# Mutating a minibinder against a YdgH/BhsA/McbA-like protein

The target is a YdgH/BhsA/McbA-like domain-containing protein.

Target sequence: MAMRRFTPLLLALLLGGCSVLQGTPEAPPPKTDRPQEIQKNQTEGLQKIGTVSTMIYGSPMDVEADIKAKVTAAKADYYVIVMIDDTMVPGQWYSQAIMYRKP

Starting binder sequence: SGGSEKEDIEEMMMLRFFIKNGISPAEAEVLAAEVAAADDDDVDDPIVVVLKNYYKLRRRKAAAAQ

Predicted structure:
């Protein structure tokens, strides 16, 4: 029985993925059949395909639904909401989002 | 006031976003023109994206006002 002092460890280091270099935050979640909201730190490796905006009356859930409809129509895989706020008109909301596709 | 009431509200919302991010309205106007001239459609920084949309809105309102 021969013990190799560091052959398996060296091989693991070479193959094991030293992917922690550049401070990349997180991978996006696995793609699904509908667009998913992600955070800005999850966009590495994704292709930006455009932006959408919405201004509608309703609740924050209605804003999200309108964004989802627009990003679905654009065939995006993910989106990041970059701003969302009320307009100071009761029940009116404004939002902008960036759309992404997984290459 | 040039443009529709909706566009005036959109402008206000984008200016509030810039102020929250430490960009005055005067700085936003300058930066918006600079990012538009940079011809960099692949940039996905949120502030740059909103600046590009602000520039487009300002251009539309200026054209409508003559």
């Amino acid at each position: 029985m021969a013990m190799r002092r560091f052959t398996p460890l060296l091989l693991a280091l070479l193959l094991g993925g030293c992917s922690v270099l550049q401070g990349t935050p997180e991978a996006p979640p696995p793609k699904t059949d509908r667009p998913q909201e992600i955070q800005k730190n999850q966009t590495e490796g994704l292709q930006k395909i455009g932006t959408v905006s919405t201004m509608i009356y309703g609740s924050p859930m209605d804003v999200e639904a309108d964004i989802k409809a627009k990003v679905t129509a654009a065939k995006a895989d993910y989106y990041v909401i970059v701003m969302i706020d009320d307009t100071m008109v009761p029940g009116q909301w404004y939002s902008q989002a960036i759309m992404y596709r997984k290459p | 006031s040039g443009g529709s009431e909706k566009e005036d509200i959109e402008e206000m919302m984008m200016l509030r976003f810039f102020i929250k991010n430490g960009i005055s309205p005067a700085e936003a106007e300058v930066l918006a023109a600079e990012v538009a001239a940079a011809d960099d459609d692949d940039v996905d920084d949120p502030i740059v994206v909103v600046l590009k949309n602000y520039y487009k809105l300002r251009r539309r309102k200026a054209a409508a006002a003559q």

All structures and outcomes here are computed predictions; none has been measured.

## 1. D41A/D44R

In a binder loop, D41 grazes target K48, while D44 forms a salt bridge with target K40, touches K48 and hydrogen-bonds to Y100. What happens without these two acids?

Result: The mutant ranks far worse than the starting parent sequence, and its placement on the target is uncertain. Arginine may be repelled by the target lysines, though neither mutation is tested alone.

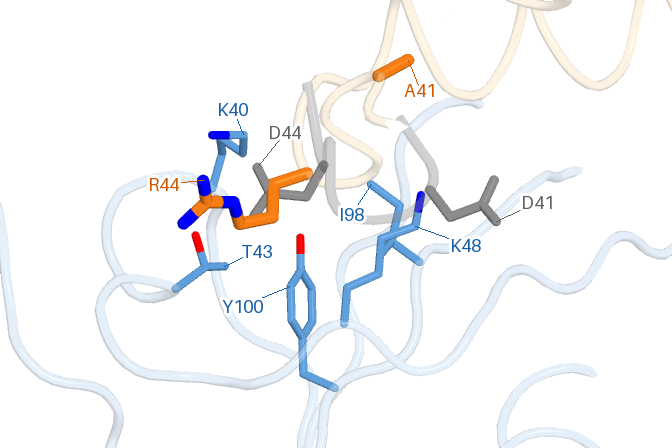
D41A/D44R overlaid on the parent pose near target K40, K48 and Y100, with old side chains gray, new ones orange and target residues blue. The close-ups each come from a single predicted structure, whose polar contacts are dashed; the description keeps to bonds found in a majority of the models.

## 2. V35A

Binder V35, in helix 2, makes no lasting contact with the target. Can trimming it matter?

Result: V35A is predicted to be beneficial and joins the parent sequence. Alanine makes no lasting contact either, so the interface does not explain the gain.

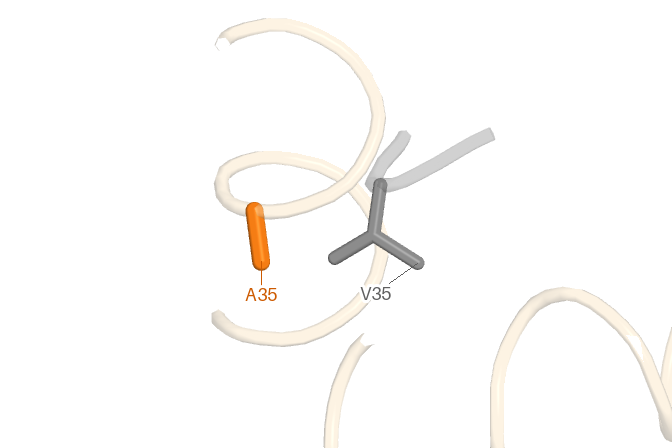
V35A, with no target residue near enough to show.

## 3. M13D

In helix 1, binder M13 lies against target D85, D86, T87 and Y94. Can aspartate take its place?

Result: The mutation is expected to hurt greatly, and no reliable binding mode emerges. It probably strips away nonpolar packing while pushing a negative charge toward two target acids.

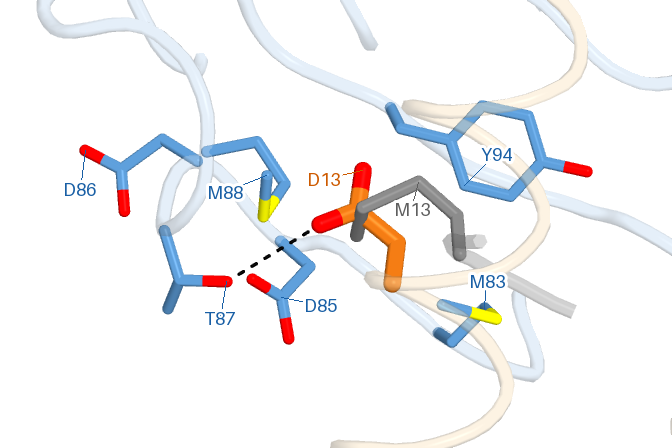
M13D beside target D85, D86, T87 and Y94.

## 4. K20I/P46K/I47K

Binder K20 forms a salt bridge with target D85. In helix 3, binder P46 rests against target K40 and V82, while I47 has no regular partner. What comes of removing one lysine and adding two elsewhere?

Result: The mutant scores far below the parent sequence and cannot be placed with confidence. The missing salt bridge or new positive charge near target K40 could be responsible.

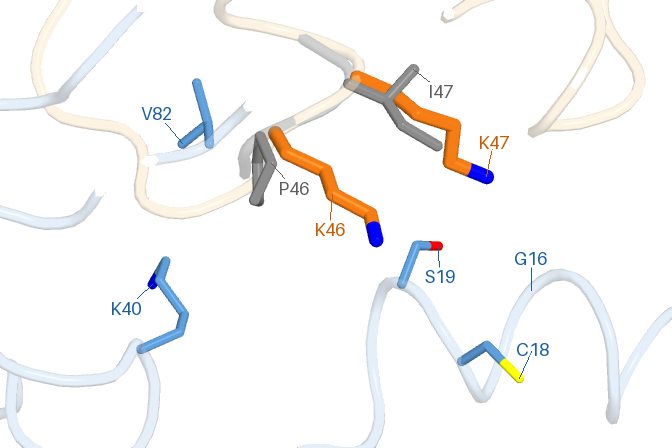
P46K and I47K overlaid on the parent pose, near target S19, K40 and V82.

## 5. D44E/P46R

Binder D44 engages target K40 and Y100, and binder P46 meets target K40 and V82. How does a longer acid fare with an arginine nearby?

Result: The pair is computed to be highly unfavorable, leaving the pose in doubt. Glutamate may overshoot its partners, or arginine may repel target K40.

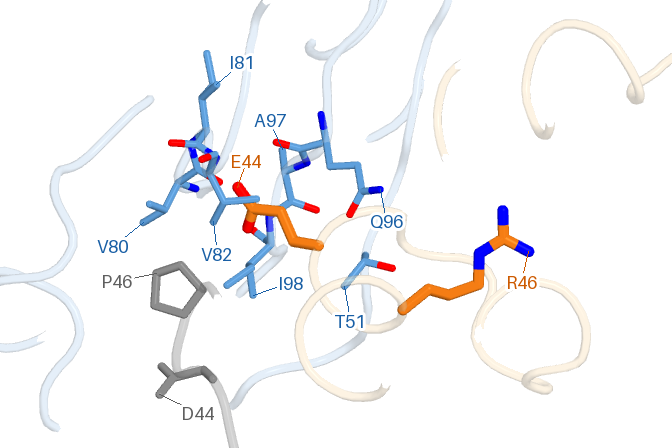
D44E/P46R superimposed on the parent pose, with target T51, V82 and I98.

## 6. M14Y

Binder M14 only brushes target Y94 and Q96. What would an aromatic ring do here?

Result: M14Y is predicted to be strongly deleterious, with no dependable pose. Perhaps a rigid ring cannot fit where flexible methionine does.

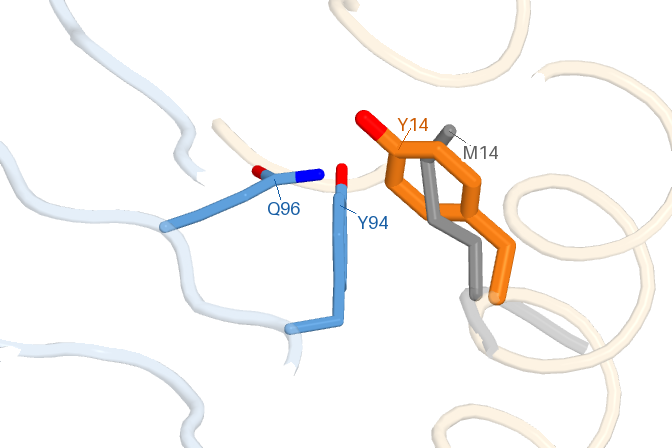
M14Y overlaid on the parent pose beside target Y94 and Q96.

## 7. P46E/V50T

Binder P46 contacts target K40 and V82, and binder V50 lightly touches target V82, M83 and Q96. Can this face of helix 3 become more polar?

Result: The mutant ranks far worse, and its docking is unresolved. Polar groups may be costly to bury against target V82 and M83.

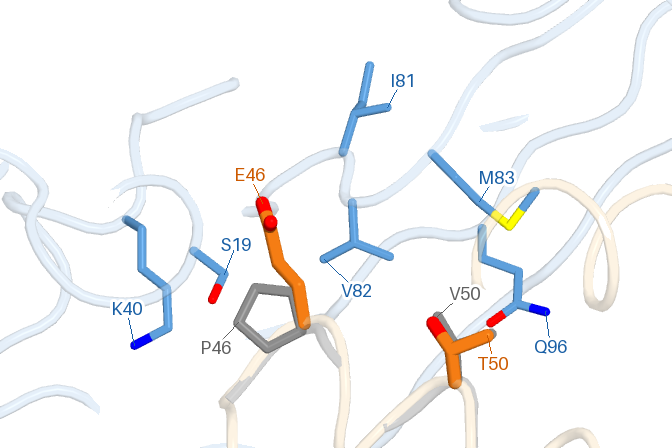
P46E/V50T set on the parent pose near target K40, V82, M83 and Q96.

## 8. R16M/D44L/I47T

Binder R16 hydrogen-bonds to the backbone of target D86, binder D44 pairs with target K40 and Y100, and binder I47 lacks a consistent contact. What if both charged residues turn hydrophobic and I47 turns polar?

Result: The combination is expected to hurt badly and yields no trustworthy pose. Neither methionine nor leucine can make the old side-chain bonds, a plausible cause.

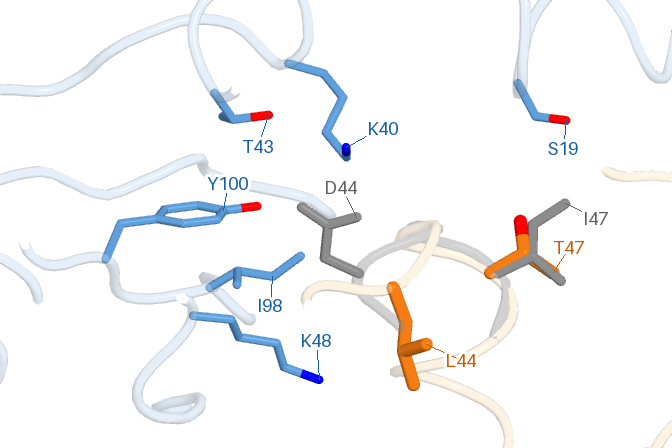
D44L and I47T overlaid on the parent pose, with target K40, K48 and Y100.

## 9. I9T/R16Y

Binder I9 sits against target M55 and T87, while binder R16 reaches the backbone of target D86. Can threonine and tyrosine do these jobs?

Result: The mutant scores far below the parent sequence. T9 keeps only target M55, and Y16 leans on target T87. Binder E10 gains a hydrogen bond to target Y94, but binder M13 trades target D85 and T87 for M88 and Q92, and binder D44 loses its salt bridge. The new contacts apparently fail to repay the losses.

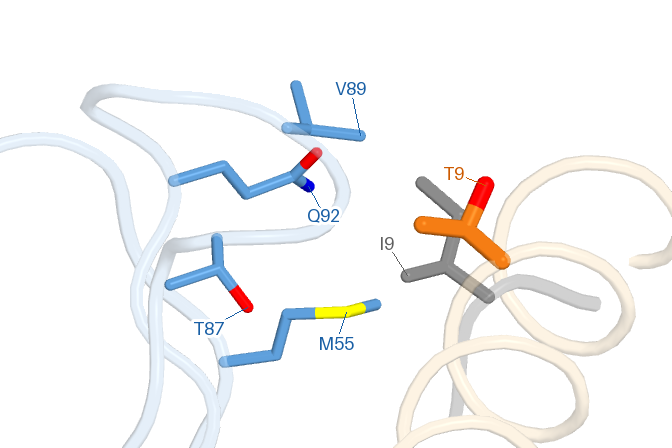
I9T with target M55, T87, V89 and Q92.

## 10. M12Y/D44M

Binder M12 touches target M88, and binder D44 bonds to target K40 and Y100. How do larger, uncharged side chains fare?

Result: They are computed to be very unfavorable. The binder shifts, Y12 has no stable partner, M44 merely rests against target Y100, and binder V43 loses its backbone hydrogen bond to target K48. This suggests that aspartate helps position the loop, although M12Y may share the blame.

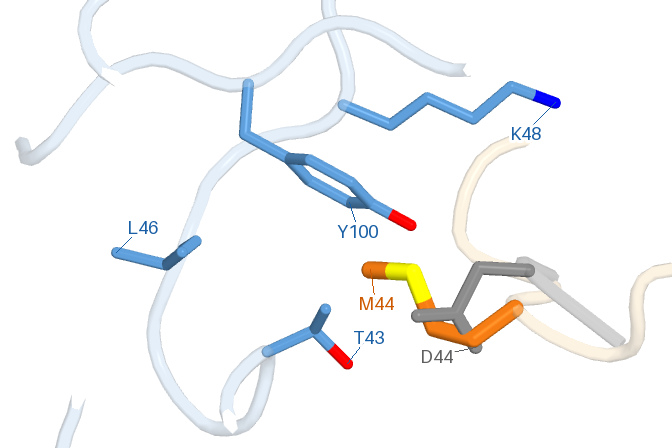
D44M near target K48 and Y100, with the parent binder overlaid on the new pose.

## 11. P46E

Binder P46 lies against target K40 and V82. What does glutamate do here when binder V50 is left alone?

Result: The mutant ranks worse, though less severely than P46E/V50T. E46 touches the same residues without forming a salt bridge, and binder F17 gains contact with target V82. These contacts do not explain the decline.

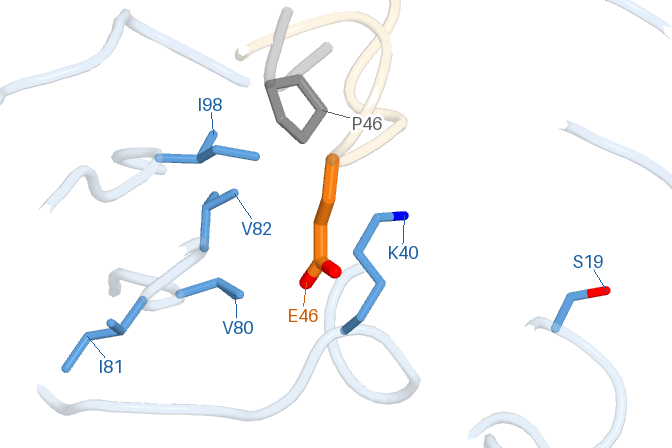
P46E beside target K40, V82 and I98.

## 12. G3P/E27T

Neither binder G3, at the start of helix 1, nor E27, in helix 2, has a persistent target contact. Will replacing them register?

Result: The pair is expected to help, and both mutations enter the parent sequence. Neither new residue engages the target, but binder D41 gains a backbone hydrogen bond to target K48. Proline might steady the start of the helix, though its effect cannot be separated from that of E27T.

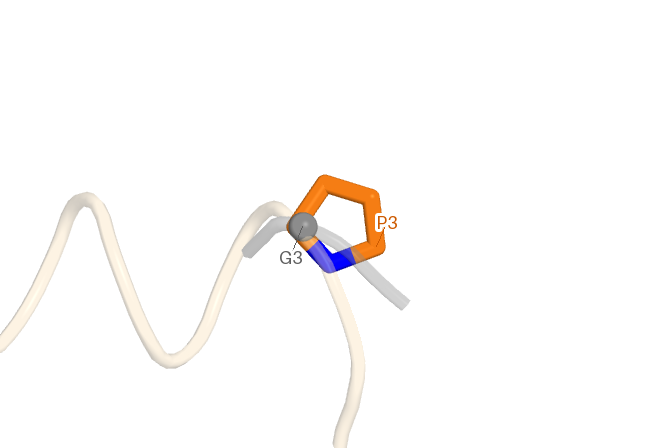
G3P, with no target residue within drawing range.

## 13. R16I/V43D/Q66G

Binder R16 now forms a salt bridge with target D85 as well as its bond to D86. Binder V43 makes a backbone hydrogen bond to target K48, and the terminal Q66 has no regular partner. What follows from changing all three?

Result: The set is predicted to be strongly deleterious. I16 settles against target T87 and M88, while D43 only skims target K48. Helix 1 contacts rearrange, with binder I9 and M13 losing target T87 and binder K20 bonding to it. The lost polar bonds at positions 16 and 43 are likely contributors.

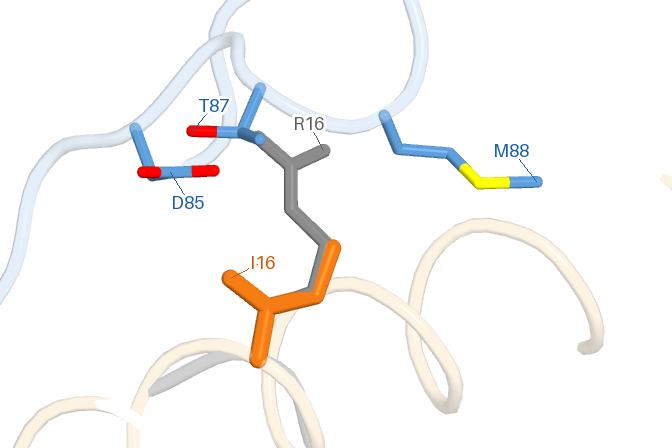
R16I near target D85, T87 and M88, with the parent binder overlaid on the new pose.

## 14. V49F

Binder V49, in helix 3, nestles against target I98. Does this spot suit a larger hydrophobic group?

Result: V49F scores far below the parent sequence, with no convincing placement. The space against the target strand probably fits valine but not a ring.

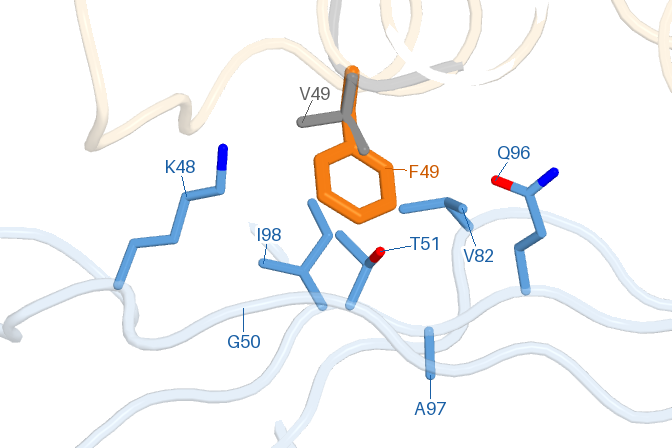
V49F superimposed on the parent pose, among target T51, V82, Q96 and I98.

## 15. M14N/F17L

Binder M14 grazes target M83, Y94 and Q96, and binder F17 presses against target M83. What do smaller side chains do here?

Result: The mutant ranks far worse, and its binding mode is unclear. Reduced hydrophobic cover around target M83 is a possible cause, but neither mutation is isolated.

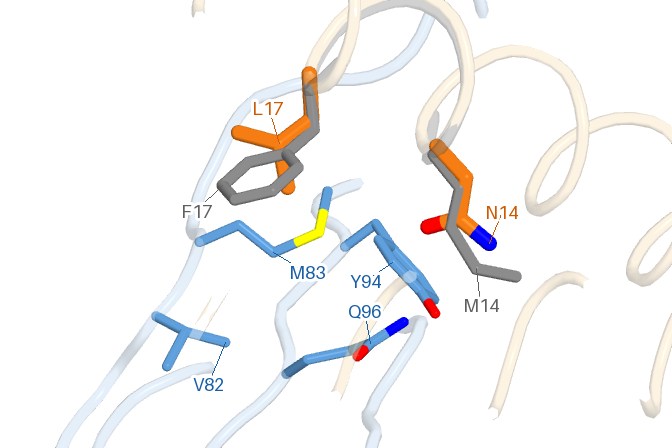
M14N/F17L set on the parent pose, with target V82, M83, Y94 and Q96.

## 16. G2S/K6E/I19K

Binder K6 lies against target M55, while binder G2 and I19 have no sustained target contact. How does a charge reversal fare alongside two polar replacements?

Result: The mutant is computed to be favorable and becomes the parent sequence. E6 still touches target M55, and S2 and K19 remain unengaged, so the contacts offer no explanation.

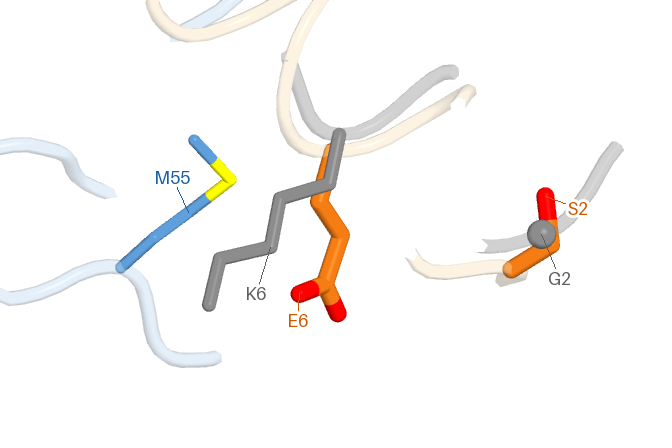
K6E and G2S, shown with target M55.

## 17. E10F/M13L/R16W

Binder E10 hydrogen-bonds to target Y94, binder M13 contacts target D85, T87 and Y94, and binder R16 bonds to target D85 and D86. Can hydrophobic side chains stand in for this network?

Result: The change is expected to hurt severely, and no pose is well supported. Lost polar bonds and crowding by the rings are both plausible reasons.

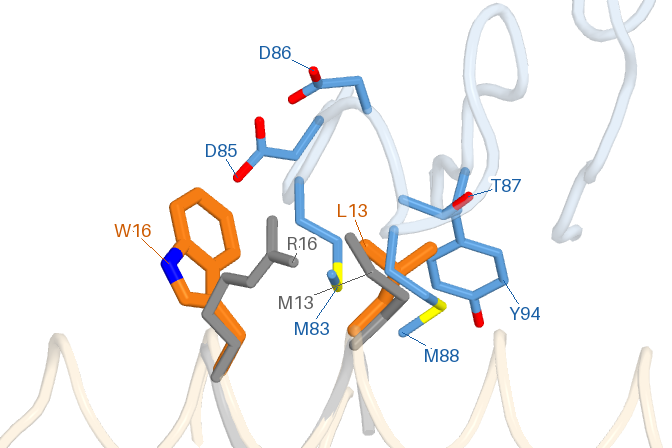
M13L and R16W overlaid on the parent pose, near target D85, D86, T87 and Y94.

## 18. E6D/P46E

Binder E6 touches target M55, and binder P46 still meets target K40 and V82. What does P46E do in this background, paired with a shorter acid at position 6?

Result: The pair is predicted to be neutral, and the parent sequence stays. Both positions keep their partners, and binder F17 again gains target V82. Either E6D or the changed background may offset the earlier cost of P46E.

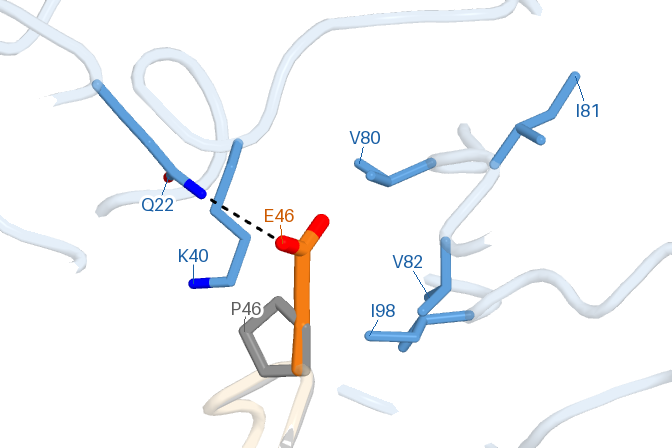
P46E near target K40, V82 and I98, with the parent binder overlaid on the new pose.

## What does this target want from a binder?

The best design is mutant 16, which carries G2S/G3P/K6E/I19K/E27T/V35A. It ranks far better than the start and has a confidently predicted interface.

Final binder sequence: SSPSEEEDIEEMMMLRFFKKNGISPATAEVLAAEAAAADDDDVDDPIVVVLKNYYKLRRRKAAAAQ

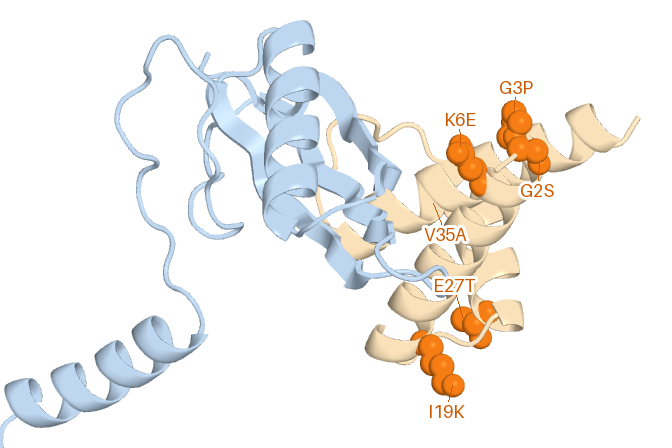
The final complex, with the target pale blue, the binder pale orange and side chains that differ from the start as orange spheres.

On binder helix 1, the predictions favor nonpolar side chains at I9, M12, M13 and F17, covering target M55, M83, T87, M88 and Y94. Polar partners flank them: binder R16 and K20 offer positive charge to target D85, and binder E10 hydrogen-bonds to target Y94.

In the binder loop, they favor a short acid at D44 for target K40 and Y100, plus backbone bonds from binder D41 and V43 to target K48. Every mutant replacing D44 or R16 ranks far worse, although each also carries other mutations. On helix 3, compact P46 and V49 meet target V82 and I98, respectively, and binder N53, never mutated, hydrogen-bonds to target T51 and Q96.

The predictions argue against an acid at binder position 13, aromatic rings at 14 or 49, and trading charged contacts for hydrophobic bulk. They favor preserving the central contacts and varying positions at the edge of the interface or away from it.